# Mutating a nanobody against an actinomycete acyl carrier protein

The nanobody covered a mostly helical surface of an acyl carrier protein from Actinomycetes, where charged and hydrophobic side chains lay near both ends of the target chain and a short loop.

Target sequence: MNKTDVVAVIIEELGARGCHLSGADLESDLIGAGMNSVNLVRVLSSLENRFDIEFDSSGFFTRPVTIARLEAEITSRVG

Starting nanobody (VHH): QVQLQESGGGLVQPGGSLRLSCAASGTIISKIKMGWYRQAPGKERELVASINRRGRTIYAESVEGRFTISRDNVKNTLYLQMNSLKPEDTAMYYCRDFIWKSWGQGTQVTVSS

The predicted pose of the binder on its target:
């Protein structure tokens, strides 16, 4: 499973919560792109279940949450 | 594209056993979370068992101790060993890929005397 596949899954999960982004939007801050924090937490939980990973909750939201960041964190945790 | 093909269902008496198989292509099942779901007539699909990338298993309370999920990484095949079958286990059983959310066509299990 490559980076493009991971990005596609993230975009699908965002779209399920009404946030419709593409591969051109990798660096967009998801909160600024129309996600509220509740739906973002739901996306994170869904990604954790789907990829069988745990995100580091300590200070997670102190940095912008972007598709690129999520892809990198997923990729590092799936190995 | 991911394709999942279930087999091994059939008619069995209460207390009997069956082993379901799910042959997978287009994905490497040892690298992803996989699961078995079932759907009885008039009910929603429910998770029966799942197995994660590290081999950790989770079972529905109604089947724990009776069913065992496993996989053969060489054959890229997921299994569900069902022992001590009961009439309430009667359902269509589906294999599930958690990454791409693929389903198989299902295999029918009927437990009746």
């Amino acid at each position: 499973m490559n980076k493009t596949d991971v990005v596609a899954v993230i975009i699908e999960e965002l779209g399920a919560r009404g946030c419709h982004l593409s591969g051109a939007d990798l660096e967009s801050d998801l909160i600024g792109a129309g996600m509220n924090s509740v739906n973002l937490v739901r996306v994170l939980s869904s990604l954790e279940n789907r990829f069988d990973i745990e995100f580091d909750s300590s200070g997670f939201f102190t940095r912008p949450v972007t598709i690129a960041r999520l892809e990198a964190e997923i990729t590092s945790r799936v190995g | 594209q991911v394709q999942l093909q279930e087999s091994g269902g059939g008619l069995v008496q209460p207390g009997g056993s069956l082993r379901l198989s799910c042959a997978a292509s287009g994905t490497i099942i040892s690298k992803i979370k996989m699961g078995w779901y079932r759907q009885a007539p008039g009910k929603e699909r429910e998770l029966v068992a799942s197995i994660n990338r590290r081999g950790r298993t989770i079972y529905a309370e109604s089947v724990e101790g009776r069913f065992t999920i496993s996989r053969d990484n060489v054959k890229n095949t997921l299994y569900l060993q069902m022992n001590s079958l009961k009439p309430e286990d009667t359902a269509m059983y589906y294999c599930r890929d958690f990454i791409w959310k693929s389903w198989g066509q299902g295999t029918q299990v009927t437990v009746s005397s």

All structures and outcomes here were computed, and no measured affinity backs them. Numbering is sequential along each chain, not by an antibody scheme.

At the outset, the binder's CDR1 hydrogen-bonded to target N49, CDR2 met the loop at target D52, and CDR3 lay across target M1, D5, V9, E13, R50 and F51. Every mutation was in the nanobody, and each design was compared with the parent sequence, the best found up to then.

## 1. R53N + I99T + K101R

R53N + I99T + K101R ranked lower than the starting nanobody and was dropped. In the parent sequence, CDR2's R53 made a salt bridge with target D52 and hydrogen bonds to the backbone of F51 and D52. In CDR3, I99 rested against target M1 and F51, and K101 paired with E13. The variant could not be placed reliably, so its contacts were unknown.

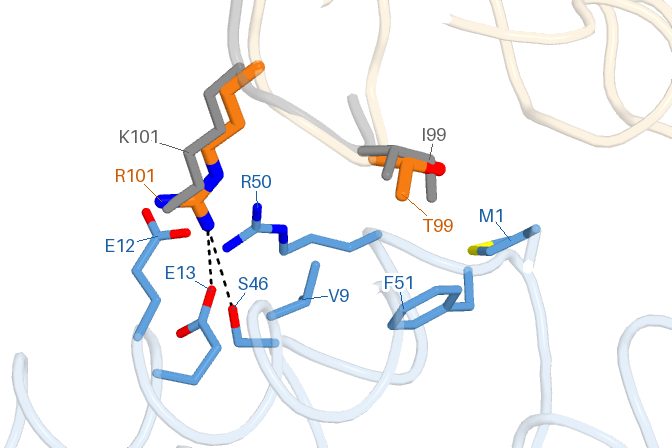
K101R and I99T near target M1, E13, R50 and F51, with old side chains gray, new ones orange and target residues blue. Each close-up shows one of several predicted models, with close polar atoms joined by dashes; only those that persist from model to model count as bonds in the text.

## 2. R53E + F98L

Predicted affinity decreased sharply with R53E + F98L, and neither was kept. No dependable complex emerged. Glutamate would put negative charge beside target D52, a plausible penalty, though CDR3's F98, whose backbone had bonded to target R50, changed too.

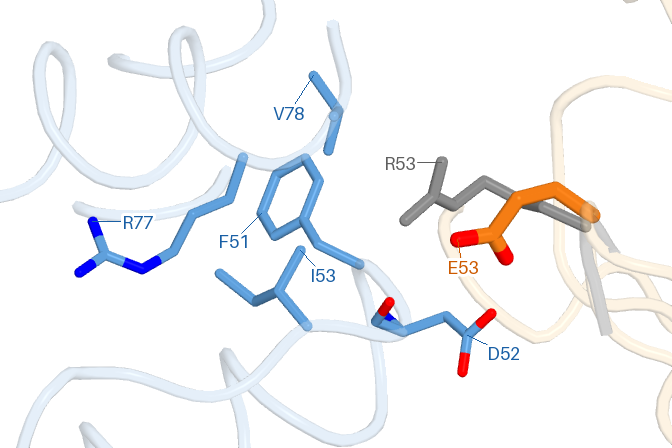
R53E, overlaid on the parent's pose, near target F51, D52 and V78.

## 3. N52S + F98Y + K101R

N52S + F98Y + K101R was superior by the score and became the parent sequence. Binder R101 preserved the salt bridge to target E13 and added a hydrogen bond to S46, which suited arginine's broad guanidinium group. Y98 leaned against target N49 but lost the backbone bond to R50. In CDR2, the smaller S52 only grazed target D52, which binder K33 now touched. No single mutation could be credited.

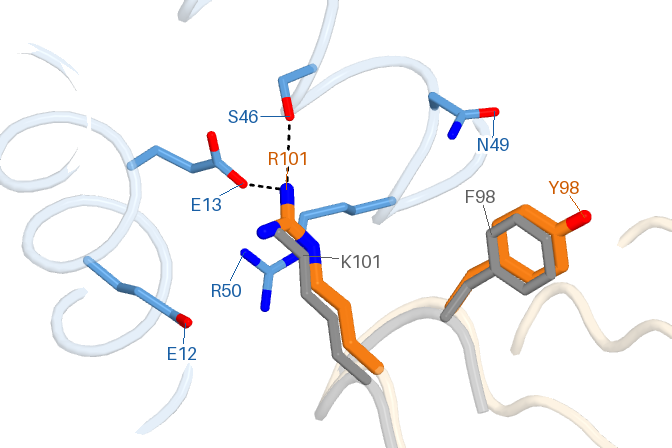
K101R and F98Y beside target E13, S46, N49 and R50.

## 4. I28P + R54K + I99V

The next design, I28P + R54K + I99V, ranked higher, and all three were carried forward. Neither position 28 in CDR1 nor 54 in CDR2 had lasting target contact, before or after. V99, like isoleucine, fitted against hydrophobic target M1 and F51 and bonded to R50 through its backbone. Binder W100 traded target V9 for M1, and K33 lost its bond to N49. These shifts did not clearly explain the gain.

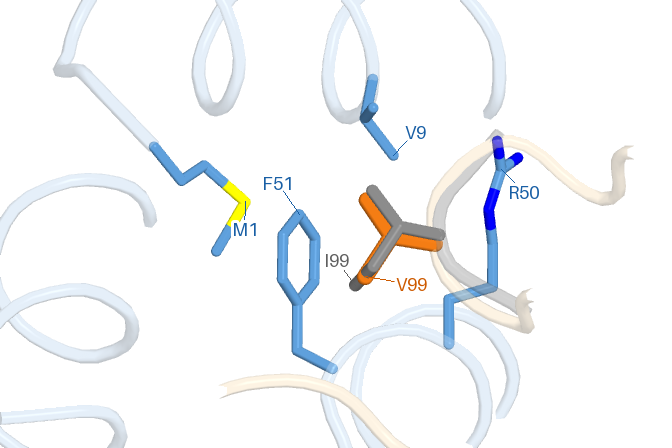
I99V among target M1, V9, R50 and F51.

## 5. R53L + Y98Q + W100Y

R53L + Y98Q + W100Y proved far inferior by the score and was set aside, with no trustworthy placement. Leucine could not donate the hydrogen bonds that R53 made to the target backbone, by now including V78. The design also replaced the aromatic Y98, then lying against target R50, and shrank the ring that covered M1 and D5.

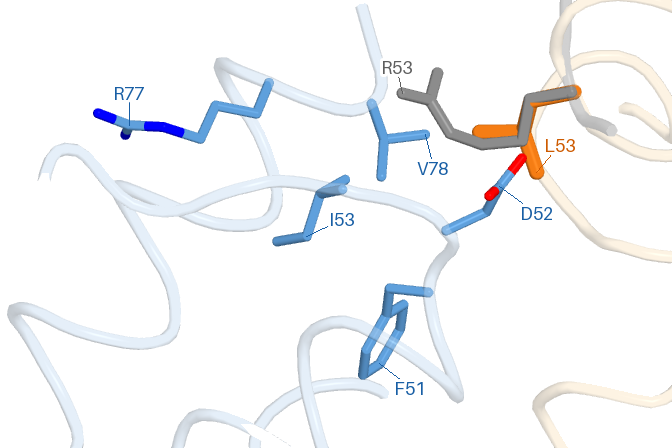
R53L near target F51, D52 and V78.

## 6. R53L + Y98R + V99I

R53L + Y98R + V99I was expected to hurt binding badly, so the parent sequence stayed. The binding geometry was again uncertain. Isoleucine had fitted position 99 earlier, leaving the loss of R53 and a new positive charge near target R50 as likelier causes.

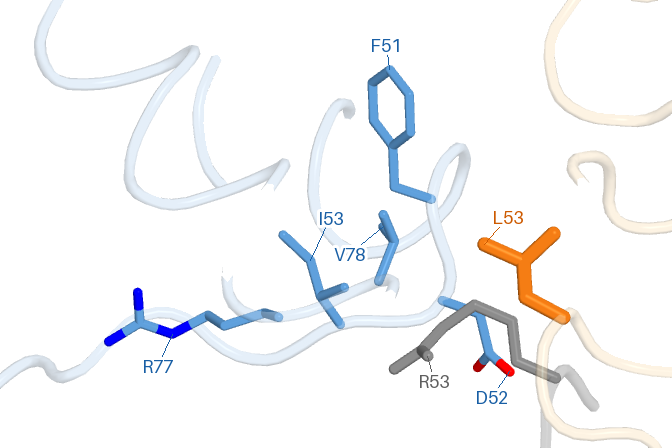
R53L with target F51, D52, I53, R77 and V78.

## 7. R101Q

R101Q left predicted affinity about unchanged and was not adopted. Glutamine gave up the salt bridge to target E13 and the bond to S46, but hydrogen-bonded to R50 while staying against it. It also removed a positive charge near R50, so losses and gains may have cancelled.

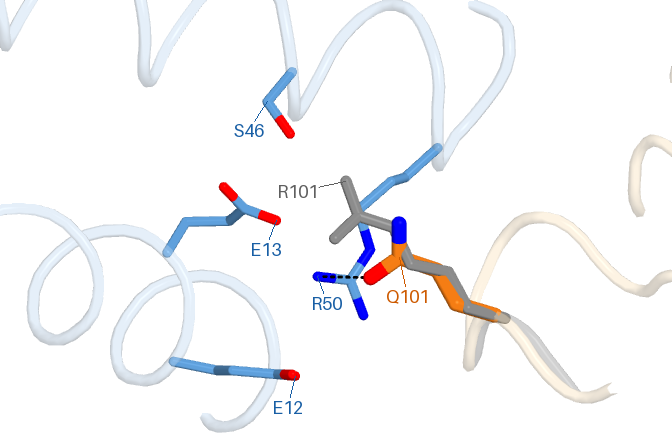
R101Q near target E13, S46 and R50.

## 8. I32L

Predicted affinity increased with I32L, which joined the parent sequence. Neither side chain at this CDR1 position touched the target consistently, so contacts offered no explanation. An effect on the loop's shape was possible.

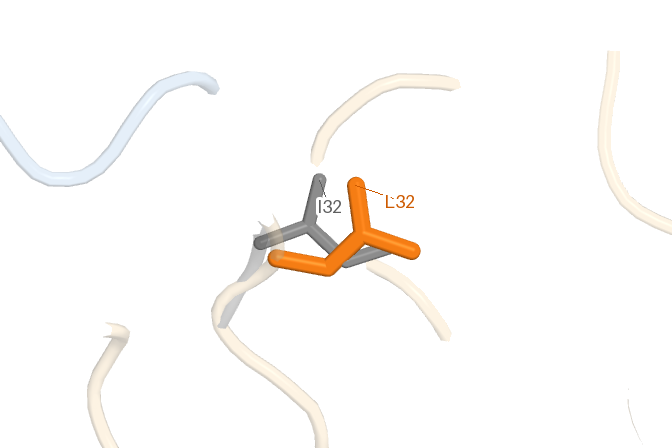
I32L, with no target residue near enough to draw.

## 9. S52H + I58E

S52H + I58E was expected to help binding, and both CDR2 mutations were retained. Where serine had hardly reached target D52, the larger histidine lay against it and formed a hydrogen bond, a natural pairing with a carboxylate. Binder R53 lost its salt bridge to D52 but kept its bonds to the backbone there. Position 58 had no stable contact either way, making H52 the more visible explanation, though it was not tested alone.

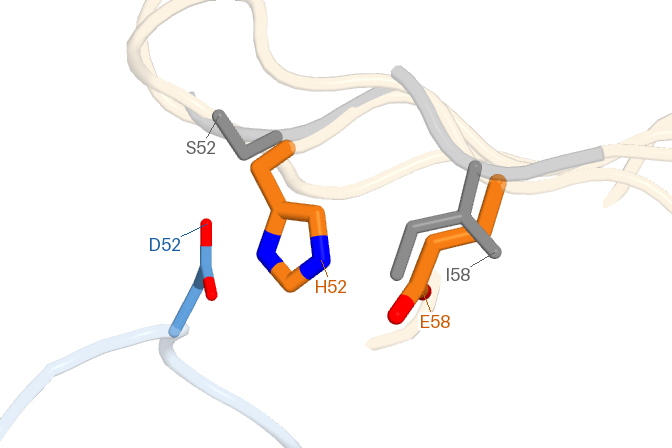
S52H and I58E, with target D52.

## 10. K33F + R53Y + R101E

K33F + R53Y + R101E ranked much lower and was discarded, with its position on the target unresolved. It removed two positive side chains beside target D52 and turned the partner of E13 negative. Poorer charge matching was a reasonable, unproven cause.

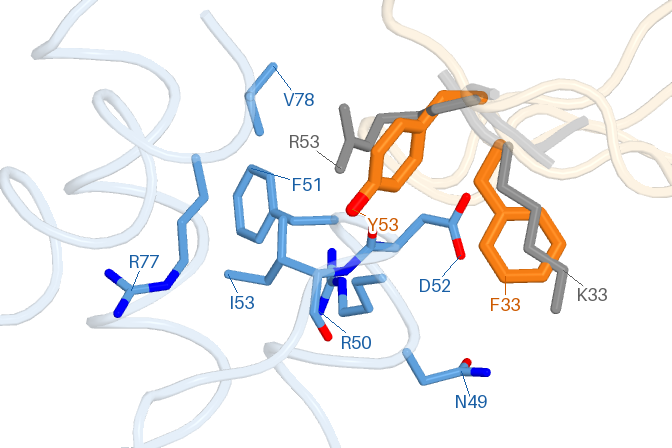
R53Y and K33F, overlaid on the parent's pose, near target N49, F51 and D52.

## 11. T27Y + R53F + V99Y

With T27Y + R53F + V99Y, predicted affinity fell steeply, and the parent sequence was kept. No convincing complex was obtained. Phenylalanine could not reproduce R53's side-chain hydrogen bonds, and tyrosines may have crowded target M1, which both CDR1's T27 and V99 had touched.

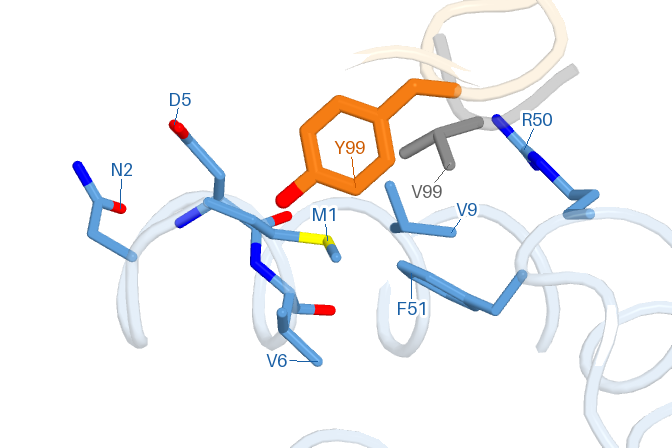
V99Y among target M1, D5, V9, R50 and F51.

## 12. R53T

R53T alone was far inferior by the score and went no further. Threonine still touched and hydrogen-bonded to target D52, but the bonds to the backbone of F51 and D52 disappeared, as did binder K31's contact with V78. This suggested that arginine's reach and multiple donors mattered, consistent with every earlier replacement here.

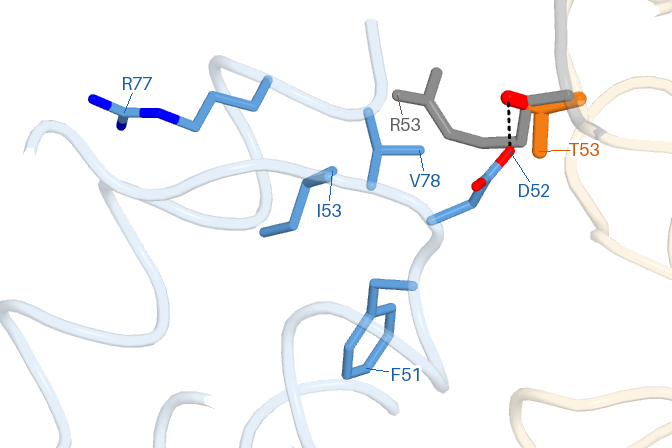
R53T beside target F51, D52 and V78.

## 13. R101Y

R101Y was expected to hurt binding and was not kept. Tyrosine stayed against target R50 but lost the salt bridge to E13 without gaining a hydrogen bond, as glutamine had. The position seemed to need a polar interaction more than a charge.

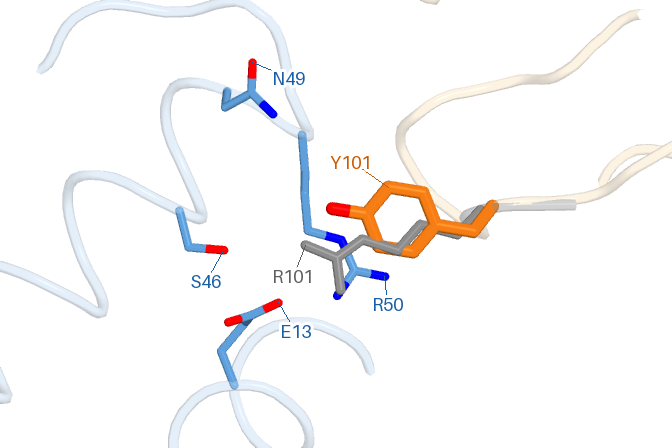
R101Y near target E13, S46 and R50.

## 14. V99F + W100Y + R101D

V99F + W100Y + R101D ranked far below the parent sequence and was dropped. Yet F99 added contacts with target D5 and V9, Y100 hydrogen-bonded to D5, and binder K33 and R53 regained their bonds to N49 and D52. Against that, Y100 left target M1, D101 lost E13 and scarcely met R50, and CDR1's K31 lost V78 and the G79 backbone. Those losses may have outweighed the additions.

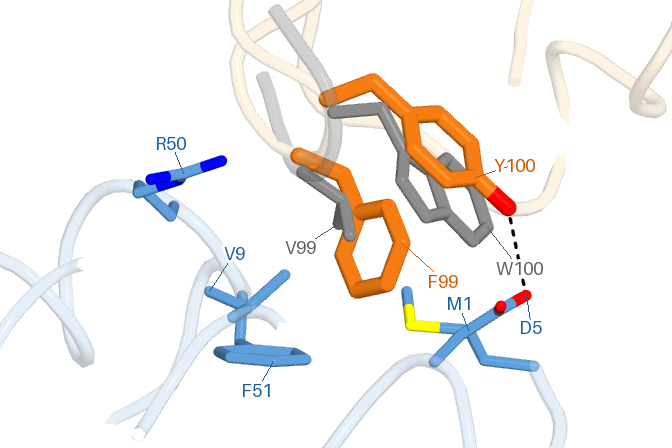
V99F and W100Y near target M1, D5, V9 and F51.

## 15. K31L + W100V + R101D

Predicted affinity dropped heavily for K31L + W100V + R101D, and none was adopted. The new contacts could not be established. Leucine lacked the amine to bond with target G79, valine offered less surface for M1 and D5, and aspartate could repel E13.

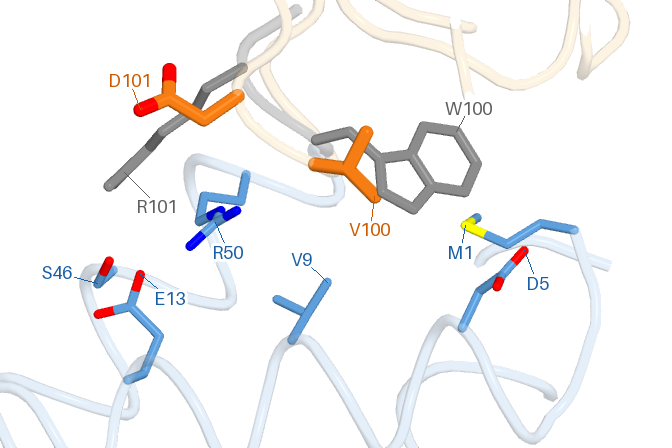
W100V and R101D near target M1, D5, E13 and R50.

## 16. T27W + K31T + W100Y

T27W + K31T + W100Y was much inferior by the score, leaving the parent sequence in place. W27 maintained contact with target M1, but the short T31 lost the G79 bond and only brushed M1 and V78. Y100 again exchanged M1 for a hydrogen bond to D5. Binder R101 gained a salt bridge to target E12, while Y98 left R50. The losses at 31 and 100 echoed design 14, without isolating either.

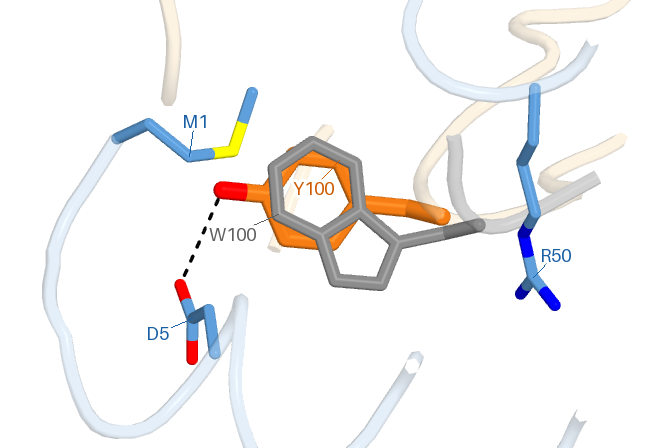
W100Y beside target M1, D5 and R50.

## What this target wants from a binder

Design 9 was the best overall, ranking far above the start with a confidently predicted interface. It carried I28P + I32L + N52H + R54K + I58E + F98Y + I99V + K101R.

Final sequence: QVQLQESGGGLVQPGGSLRLSCAASGTPISKLKMGWYRQAPGKERELVASIHRKGRTEYAESVEGRFTISRDNVKNTLYLQMNSLKPEDTAMYYCRDYVWRSWGQGTQVTVSS

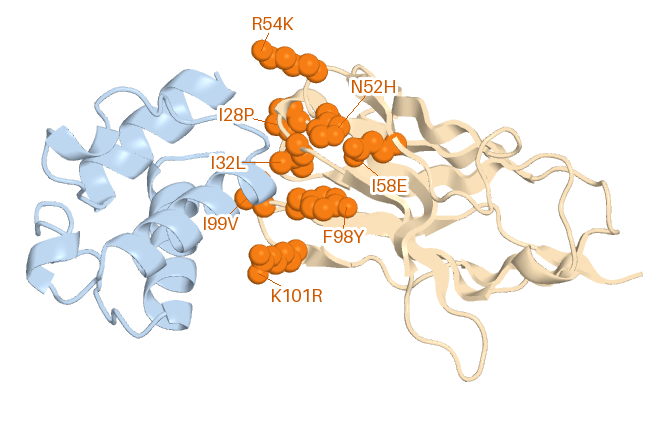
The final complex, with the target pale blue, the binder pale orange and side chains that differ from the start as orange spheres.

The predictions most clearly favored arginine at binder position 53, donating hydrogen bonds to the backbone of target F51 and D52, with H52 and K33 also meeting D52. In CDR3, they favored Y98 against target R50, a compact hydrophobic residue at 99 for M1 and F51, and tryptophan at 100 over M1 and D5. Position 101 suited a long polar side chain, either arginine paired with target E13 or glutamine bonded to R50. In CDR1, K31 supplied the reach to target V78 and G79.

The predictions argued against replacing R53 or putting tyrosine at 101. Acids at 101, aromatics at 99 and replacements of K31 or W100 also fared poorly, but were only tested alongside other mutations.